User: What is the target, and where does the binder sit on it?

Advisor: It is a DUF2384 domain-containing protein from Marinobacter sp. NP-4(2019), or possibly one domain of it. The site spans helices and loops in its C-terminal half. All structures and effects here are computed from models of the interface, not measured.

User: Here is the target: MEGKRVSMKFSGIWRPSNMGNETLSDRISMAGELGLEESELTGAYDAAHLTNEDLEALRSVLAKNMGGDRENMAHWLRTENSQLGAAPLDLVKTHEGFESVVACLERILNR

And the starting 81-residue minibinder: RRRIRRRFRRLFRRLKRLAEERGVPFPAFFDIRQEDVEDILSDADLRELASIIDRMPDASPEDFRELYLSFLDIFLAVLAQ

Predicted starting complex, target first:
Amino acid sequence: MEGKRVSMKFSGIWRPSNMGNETLSDRISMAGELGLEESELTGAYDAAHLTNEDLEALRSVLAKNMGGDRENMAHWLRTENSQLGAAPLDLVKTHEGFESVVACLERILNR
Amino acid sequence: RRRIRRRFRRLFRRLKRLAEERGVPFPAFFDIRQEDVEDILSDADLRELASIIDRMPDASPEDFRELYLSFLDIFLAVLAQ
Repeated sequence: MEGKRVSMKFSGIWRPSNMGNETLSDRISMAGELGLEESELTGAYDAAHLTNEDLEALRSVLAKNMGGDRENMAHWLRTENSQLGAAPLDLVKTHEGFESVVACLERILNR
Repeated sequence: RRRIRRRFRRLFRRLKRLAEERGVPFPAFFDIRQEDVEDILSDADLRELASIIDRMPDASPEDFRELYLSFLDIFLAVLAQ
């Protein structure tokens, strides 16, 4: 039960009880808000176990840095970052890497 | 530092003019963070930004976008150090 998605029952008004896997539609929507393809976030969801709440927090802090321009946001996420030592999209494949990406953006905001 | 701020402000005005000439929306985040960047950027950063902007007038639309993204990368790297 705990090691896999155990609730396959959905209604239009209650949340799935699985381990936070988002629907494909939810993942596509979240990727679009970041200017990304859904496939670019597979590691964030499946390896780091991030939720759309986590990714919305990332989107919010990233948008504060870039005025919400999705192409600029996607560029930053895809590009090797000398301050982080990797591309942010590679780092969000682990929870610790995700925290480092958010911390970097918060450092930029607070500079 | 006053010299660096003055030169950076000139580059900023030039970037704005180049964007307007291309019909590209002006990037509001440059206005928001301009003073923060001008307070900390180095002479080397300034020269690199100037080199990027110097290449913009004759750039194709695709090359202009790449130069703009290079400017953004440096701008954010300055703030992240």

What does p.Arg33Lys do in the binder's helix 2?

Advisor: It is computed to be favorable and becomes the baseline, the best design so far. Arg33 hydrogen-bonds to the backbone of target Ile108. Lysine instead bonds to the backbones of target Leu109 and Arg111 and rests against Leu109, so its compact amine may fit these carbonyls better.

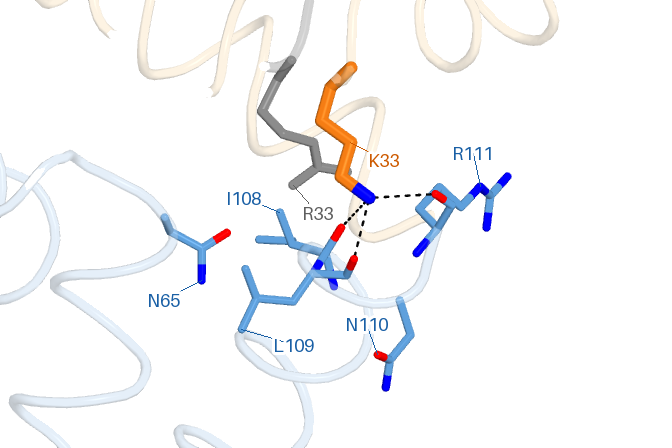
The change p.Arg33Lys, old side chain gray and new orange, with target residues including Ile108, Leu109 and Arg111 in blue. Each close-up shows one of several predicted models, with close polar atoms joined by dashes; the text counts only contacts that most of the models share.

User: And p.Leu72Arg, in helix 4?

Advisor: It is predicted to destabilize the complex severely and is dropped. Leu72 lies against target Asn72, whereas the arginine variant has no reliable placement. These surroundings may not accommodate a long, charged side chain.

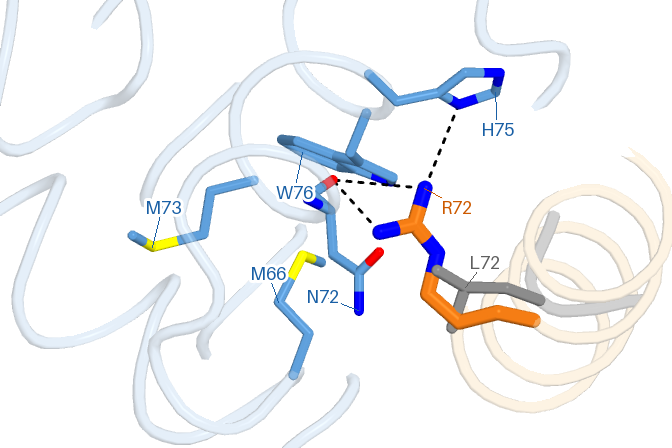
The change p.Leu72Arg near target Met66, Asn72, His75 and Trp76.

User: What about p.Leu69Thr, one turn earlier?

Advisor: The modelled interface deteriorates sharply. Leu69 covers target Asn72 and His75, and with threonine the binder finds no dependable position. Threonine is probably too short to replace that packing, so leucine stays.

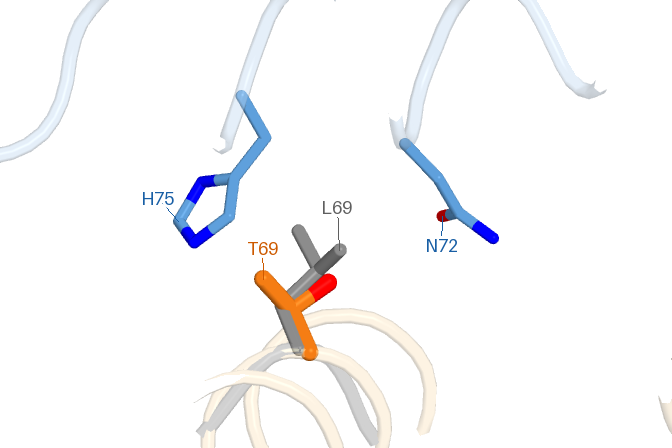
The change p.Leu69Thr, overlaid on the baseline's pose, beside target Asn72 and His75.

User: How does p.Asp36Asn/p.Ala80Lys fare?

Advisor: Predicted binding is greatly reduced, and neither change is kept. Asp36, in helix 2, touches target Arg111. Ala80, ending helix 4, nestles against target Gln83 and Ile108 and makes a backbone hydrogen bond with Arg107. The variant cannot be placed confidently. Lysine might crowd that spot, but the changes are not separated.

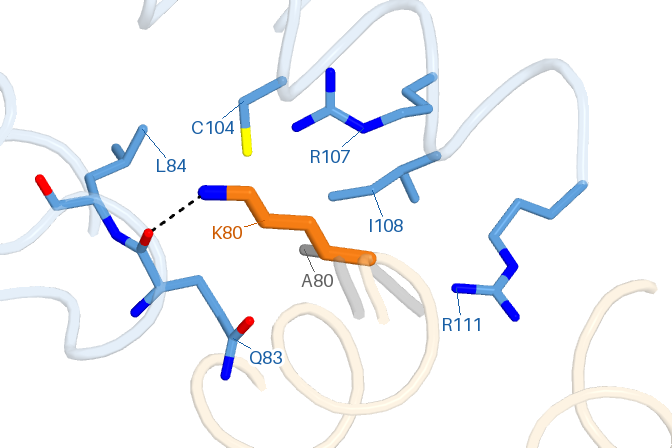
The change p.Ala80Lys among target Gln83, Arg107, Ile108 and Arg111.

User: What happens with p.Tyr68Phe/p.Asp73Gln, both in helix 4?

Advisor: The pair is computed to be unfavorable, so the baseline stands. Either ring at 68 only grazes target Asn72. Asp73 packs and hydrogen-bonds with target His75, while glutamine leans on target Thr79 instead. Binder Asp36 also leaves target Arg111. These losses may contribute.

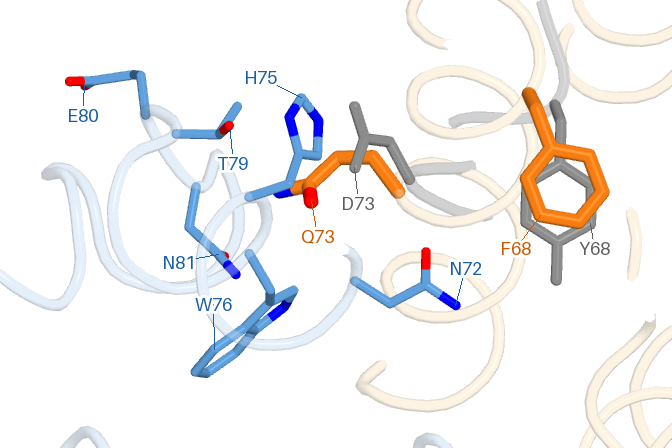
The changes p.Tyr68Phe/p.Asp73Gln near target Asn72, His75 and Thr79.

User: And p.Leu69Val/p.Ala77Phe, in the same helix?

Advisor: This variant is predicted to bind much worse and is discarded. It has no trustworthy pose. Valine, short and branched like threonine, may fail to reach target Asn72 and His75 as leucine does. Phenylalanine could also be responsible, adding bulk where Ala77 just brushes target Gln83.

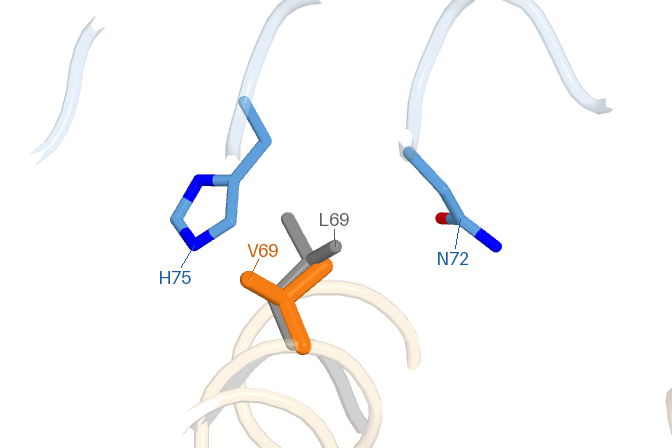
The change p.Leu69Val, superimposed on the baseline's pose, beside target Asn72 and His75.

User: What does p.Asp36Val/p.Ala77Asn do?

Advisor: The modelled interface improves, and both changes enter the baseline. Val36 lies against target Arg111 as aspartate does, and Asn77 lightly touches target Asn81 and Ser82 as well as Gln83. Asparagine plausibly suits that polar loop, though such faint contacts do not explain the gain.

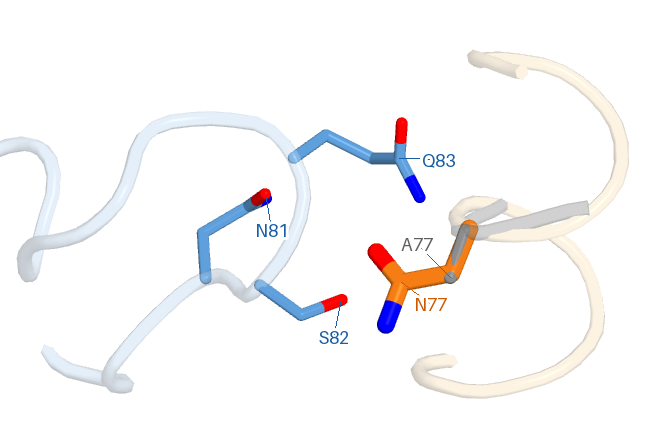
The change p.Ala77Asn facing target Asn81, Ser82 and Gln83.

User: How about p.Leu72His/p.Gln81Glu?

Advisor: It is predicted to destabilize the complex strongly and is set aside. His72 retains leucine's contact with target Asn72 and adds Met66, while Glu81, at the binder's tip, keeps the backbone bond to target Arg111. However, binder Pro27 loses target Met66, and binder Asp73 stops packing against His75. Histidine may unsettle its neighbors, but glutamate's share is unknown.

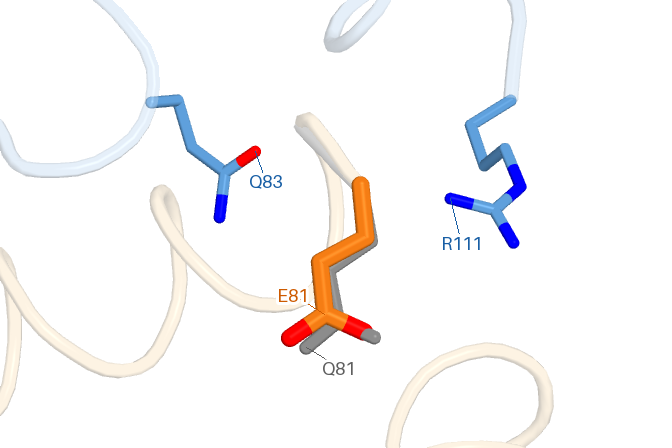
The change p.Gln81Glu near target Gln83 and Arg111.

User: And p.Leu69Phe/p.Asp73Ala?

Advisor: Predicted binding is essentially unchanged, so the baseline remains. Phe69 extends leucine's packing from target His75 to Trp76, while Ala73 gives up aspartate's contacts with His75. Binder Glu66 now hydrogen-bonds to that histidine, so gains and losses may cancel.

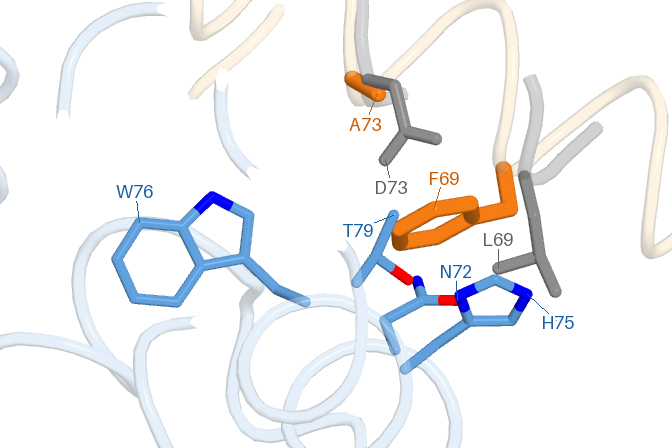
The changes p.Leu69Phe/p.Asp73Ala near target Asn72, His75 and Trp76.

User: What comes of p.Phe29Tyr/p.Tyr68Phe?

Advisor: This variant is predicted to bind worse and is not kept. Phe29, in helix 2, contacts target Asn65, Ile108 and Leu109, but tyrosine retains only Asn65, and binder Pro27 loses target Met66. Position 68 still just skims target Asn72. The hydroxyl at 29 may suit this partly nonpolar patch poorly, although p.Tyr68Phe has now appeared in two unfavorable pairs.

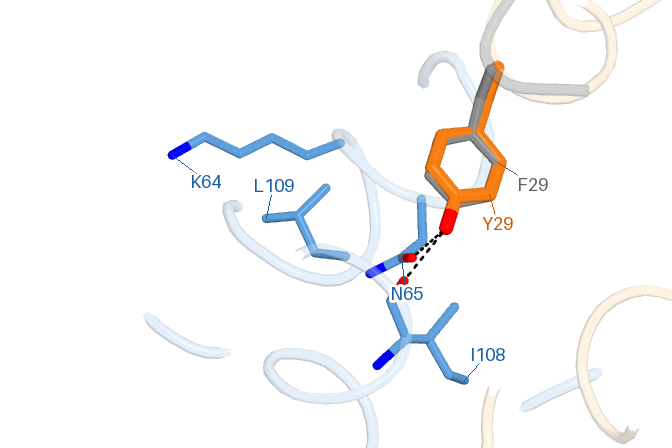
The change p.Phe29Tyr beside target Asn65, Ile108 and Leu109.

User: What about p.Leu69Tyr/p.Leu72Arg?

Advisor: The modelled interface improves greatly, making this the baseline. Tyr69 covers target Asn72 as well as His75. Arg72, replacing a leucine that simply rests on Asn72, lies against target Met66 and Trp76 and hydrogen-bonds to His75 and to Asn72's side chain and backbone. Binder Asp73 releases His75, and binder Val78 gains a backbone bond to target Arg111.

Arginine alone was very unfavorable earlier, so the neighboring ring may hold it where its polar groups find partners. Positions 36 and 77 have also changed since then, which leaves that explanation uncertain.

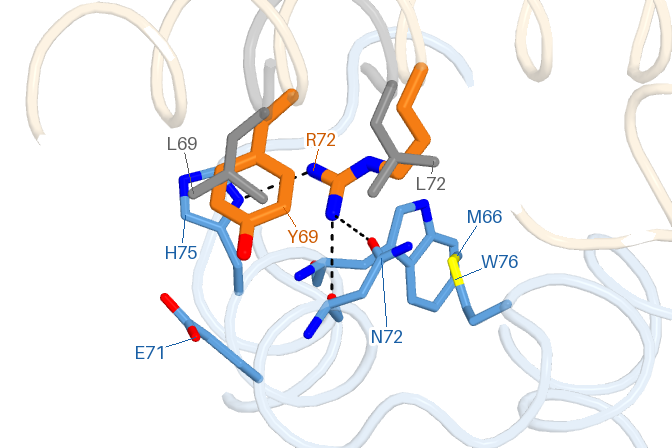
The changes p.Leu69Tyr/p.Leu72Arg against target Met66, Asn72, His75 and Trp76.

User: What does p.Val36Ala do?

Advisor: It is computed to be about neutral, and valine stays. Alanine hardly reaches target Arg111, and binder Val78 loses its bond there, but binder Ile40 takes up packing against that arginine, perhaps compensating.

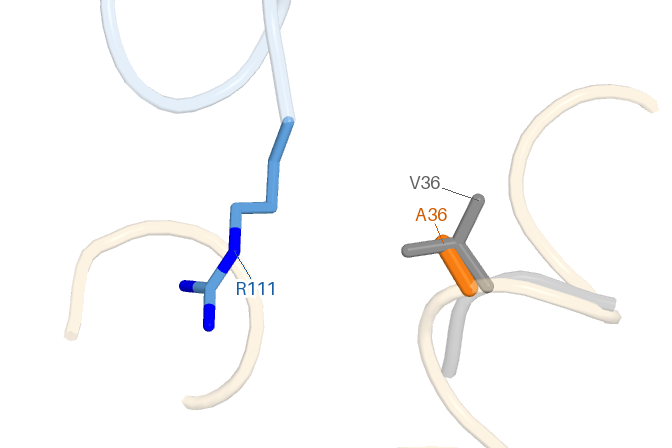
The change p.Val36Ala beside target Arg111.

User: And p.Phe29Ser/p.Asn77Tyr?

Advisor: Predicted binding is sharply reduced, so both are dropped. Ser29 hydrogen-bonds to the backbones of target Lys64 and Asn65 but gives up phenylalanine's packing with Ile108 and Leu109. Tyr77 loses asparagine's hydrogen bond to target Ser82 and most contact with Gln83. Binder Val78 and Gln81 also release target Arg111. Either change could be responsible.

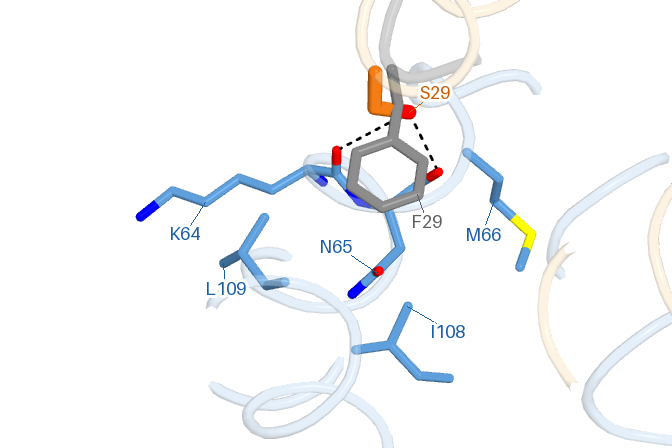
The change p.Phe29Ser near target Lys64, Asn65, Ile108 and Leu109.

User: How does p.Phe29Leu fare?

Advisor: It is predicted to stabilize the complex and joins the baseline. Of phenylalanine's target partners, Lys64, Asn65, Ile108 and Leu109, leucine keeps only Asn65, and binder Val36 leaves target Arg111. The contacts do not account for the gain; a smaller nonpolar side chain may simply fit more easily.

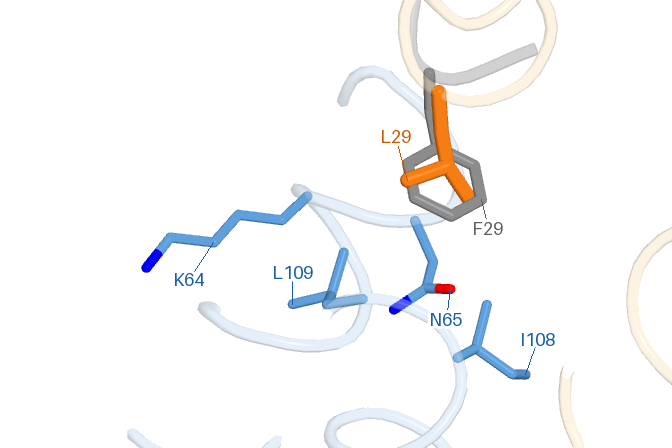
The change p.Phe29Leu near target Lys64, Asn65, Ile108 and Leu109.

User: What about p.Arg65Lys/p.Tyr69Phe, in helix 4?

Advisor: The modelled interface is about as good as before, and the baseline holds. Arg65 forms salt bridges with target Asp69 and Glu71, while lysine keeps only the latter. Phe69 still covers target Asn72 and His75 and adds Glu71, suggesting that the ring matters more than its hydroxyl.

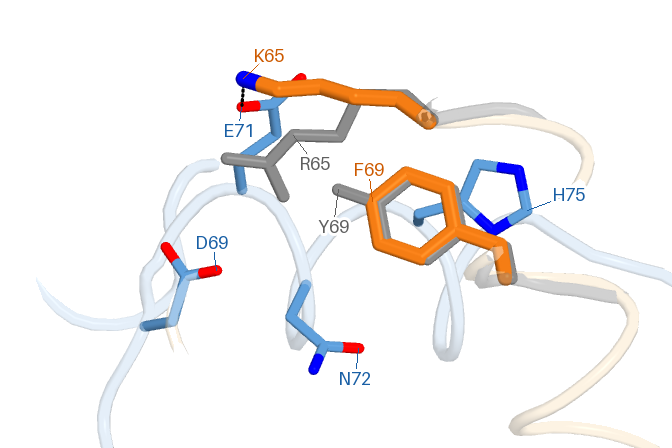
The changes p.Arg65Lys/p.Tyr69Phe near target Asp69, Glu71, Asn72 and His75.

User: And p.Tyr69Ser/p.Gln81Tyr?

Advisor: The pair is computed to be highly unfavorable and is discarded. No convincing complex emerges. Serine removes the ring covering target Asn72 and His75, echoing the other short residues at 69, though replacing Gln81, whose backbone bonds to target Arg111, may also matter.

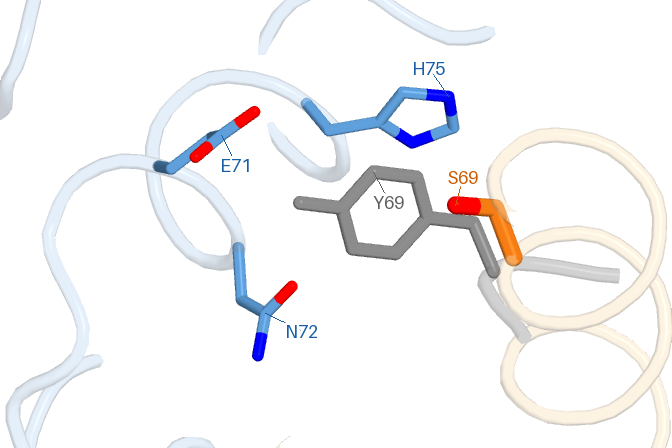
The change p.Tyr69Ser beside target Glu71, Asn72 and His75.

User: What does p.Pro25Glu/p.Gln34Leu do?

Advisor: Predicted binding is improved, and both are carried forward. Pro25, in a binder loop, rests on target Asp69. Glutamate lies against target Gly67 and hydrogen-bonds to the backbones of Gly68 and Asp69, although binder Arg65 loses its bridge to Asp69 and binder Leu76 leaves target Met66. Position 34, in helix 2, makes no lasting target contact with either residue. The loop bonds are the likelier cause, but leucine could help by stabilizing its helix.

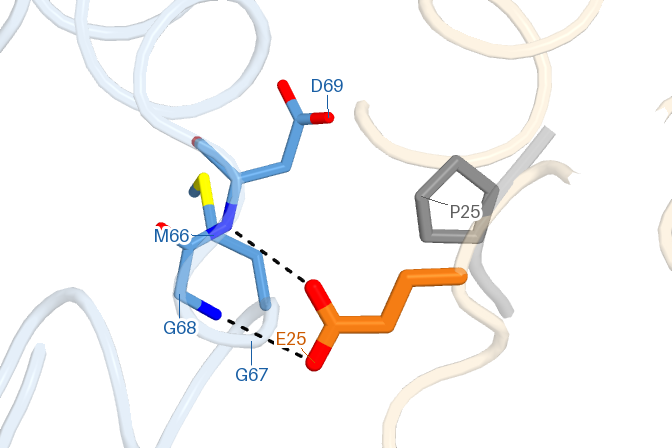
The change p.Pro25Glu beside target Gly67, Gly68 and Asp69.

User: How about p.Gln81Gly?

Advisor: Predicted binding is virtually unchanged, so glutamine stays. Glycine loses the backbone bond to target Arg111 and only brushes it and Gln83, suggesting that this terminal bond contributes little.

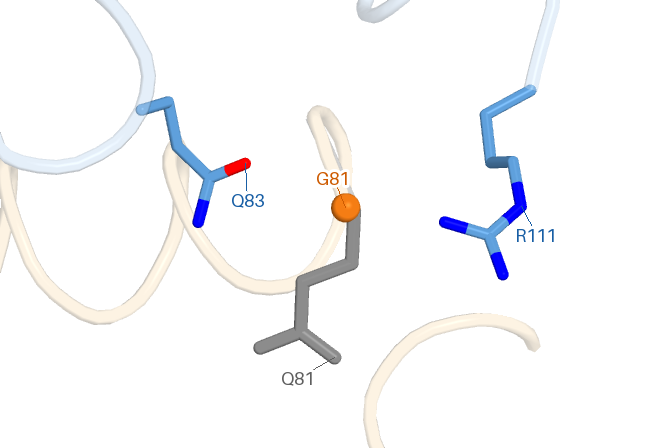
The change p.Gln81Gly near target Gln83 and Arg111.

User: Which design is best overall?

Advisor: The one carrying p.Pro25Glu/p.Phe29Leu/p.Arg33Lys/p.Gln34Leu/p.Asp36Val/p.Leu69Tyr/p.Leu72Arg/p.Ala77Asn. It is predicted to bind far better than the start, with a confidently modelled interface.

Its sequence is: RRRIRRRFRRLFRRLKRLAEERGVEFPALFDIKLEVVEDILSDADLRELASIIDRMPDASPEDFRELYYSFRDIFLNVLAQ

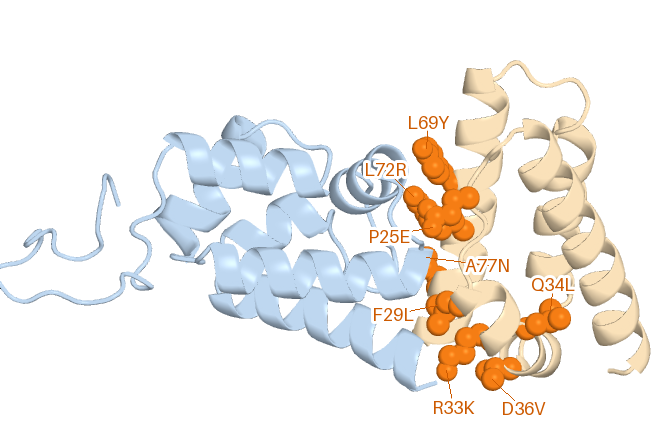
The whole final complex, target pale blue and binder pale orange, with side chains that differ from the start as orange spheres.

User: So what does this target want from a binder?

Advisor: The predictions favor a central pairing in helix 4: an aromatic ring at binder position 69 over target Asn72 and His75, with Arg72 packing against target Met66 and Trp76 and hydrogen-bonding to Asn72 and His75. Nearby, a positive residue at binder position 65 meets target Glu71.

At the target's C-terminus, they favor binder Lys33 for backbone hydrogen bonds and a medium nonpolar residue, Leu29, beside target Asn65 and Leu109. Binder Leu76, Leu79 and Ala80 cover target Ile108. Binder Glu25 and Asn77 supply hydrogen bonds to target loops, though each arrived with another change. Binder positions 36 and 81 tolerate smaller residues.

The predictions disfavor short side chains at binder position 69, and arginine at 72 when 69 is leucine. On evidence from paired changes only, they also caution against tyrosine or serine at 29, phenylalanine at 68, histidine at 72, aromatic rings at 77 and lysine at 80.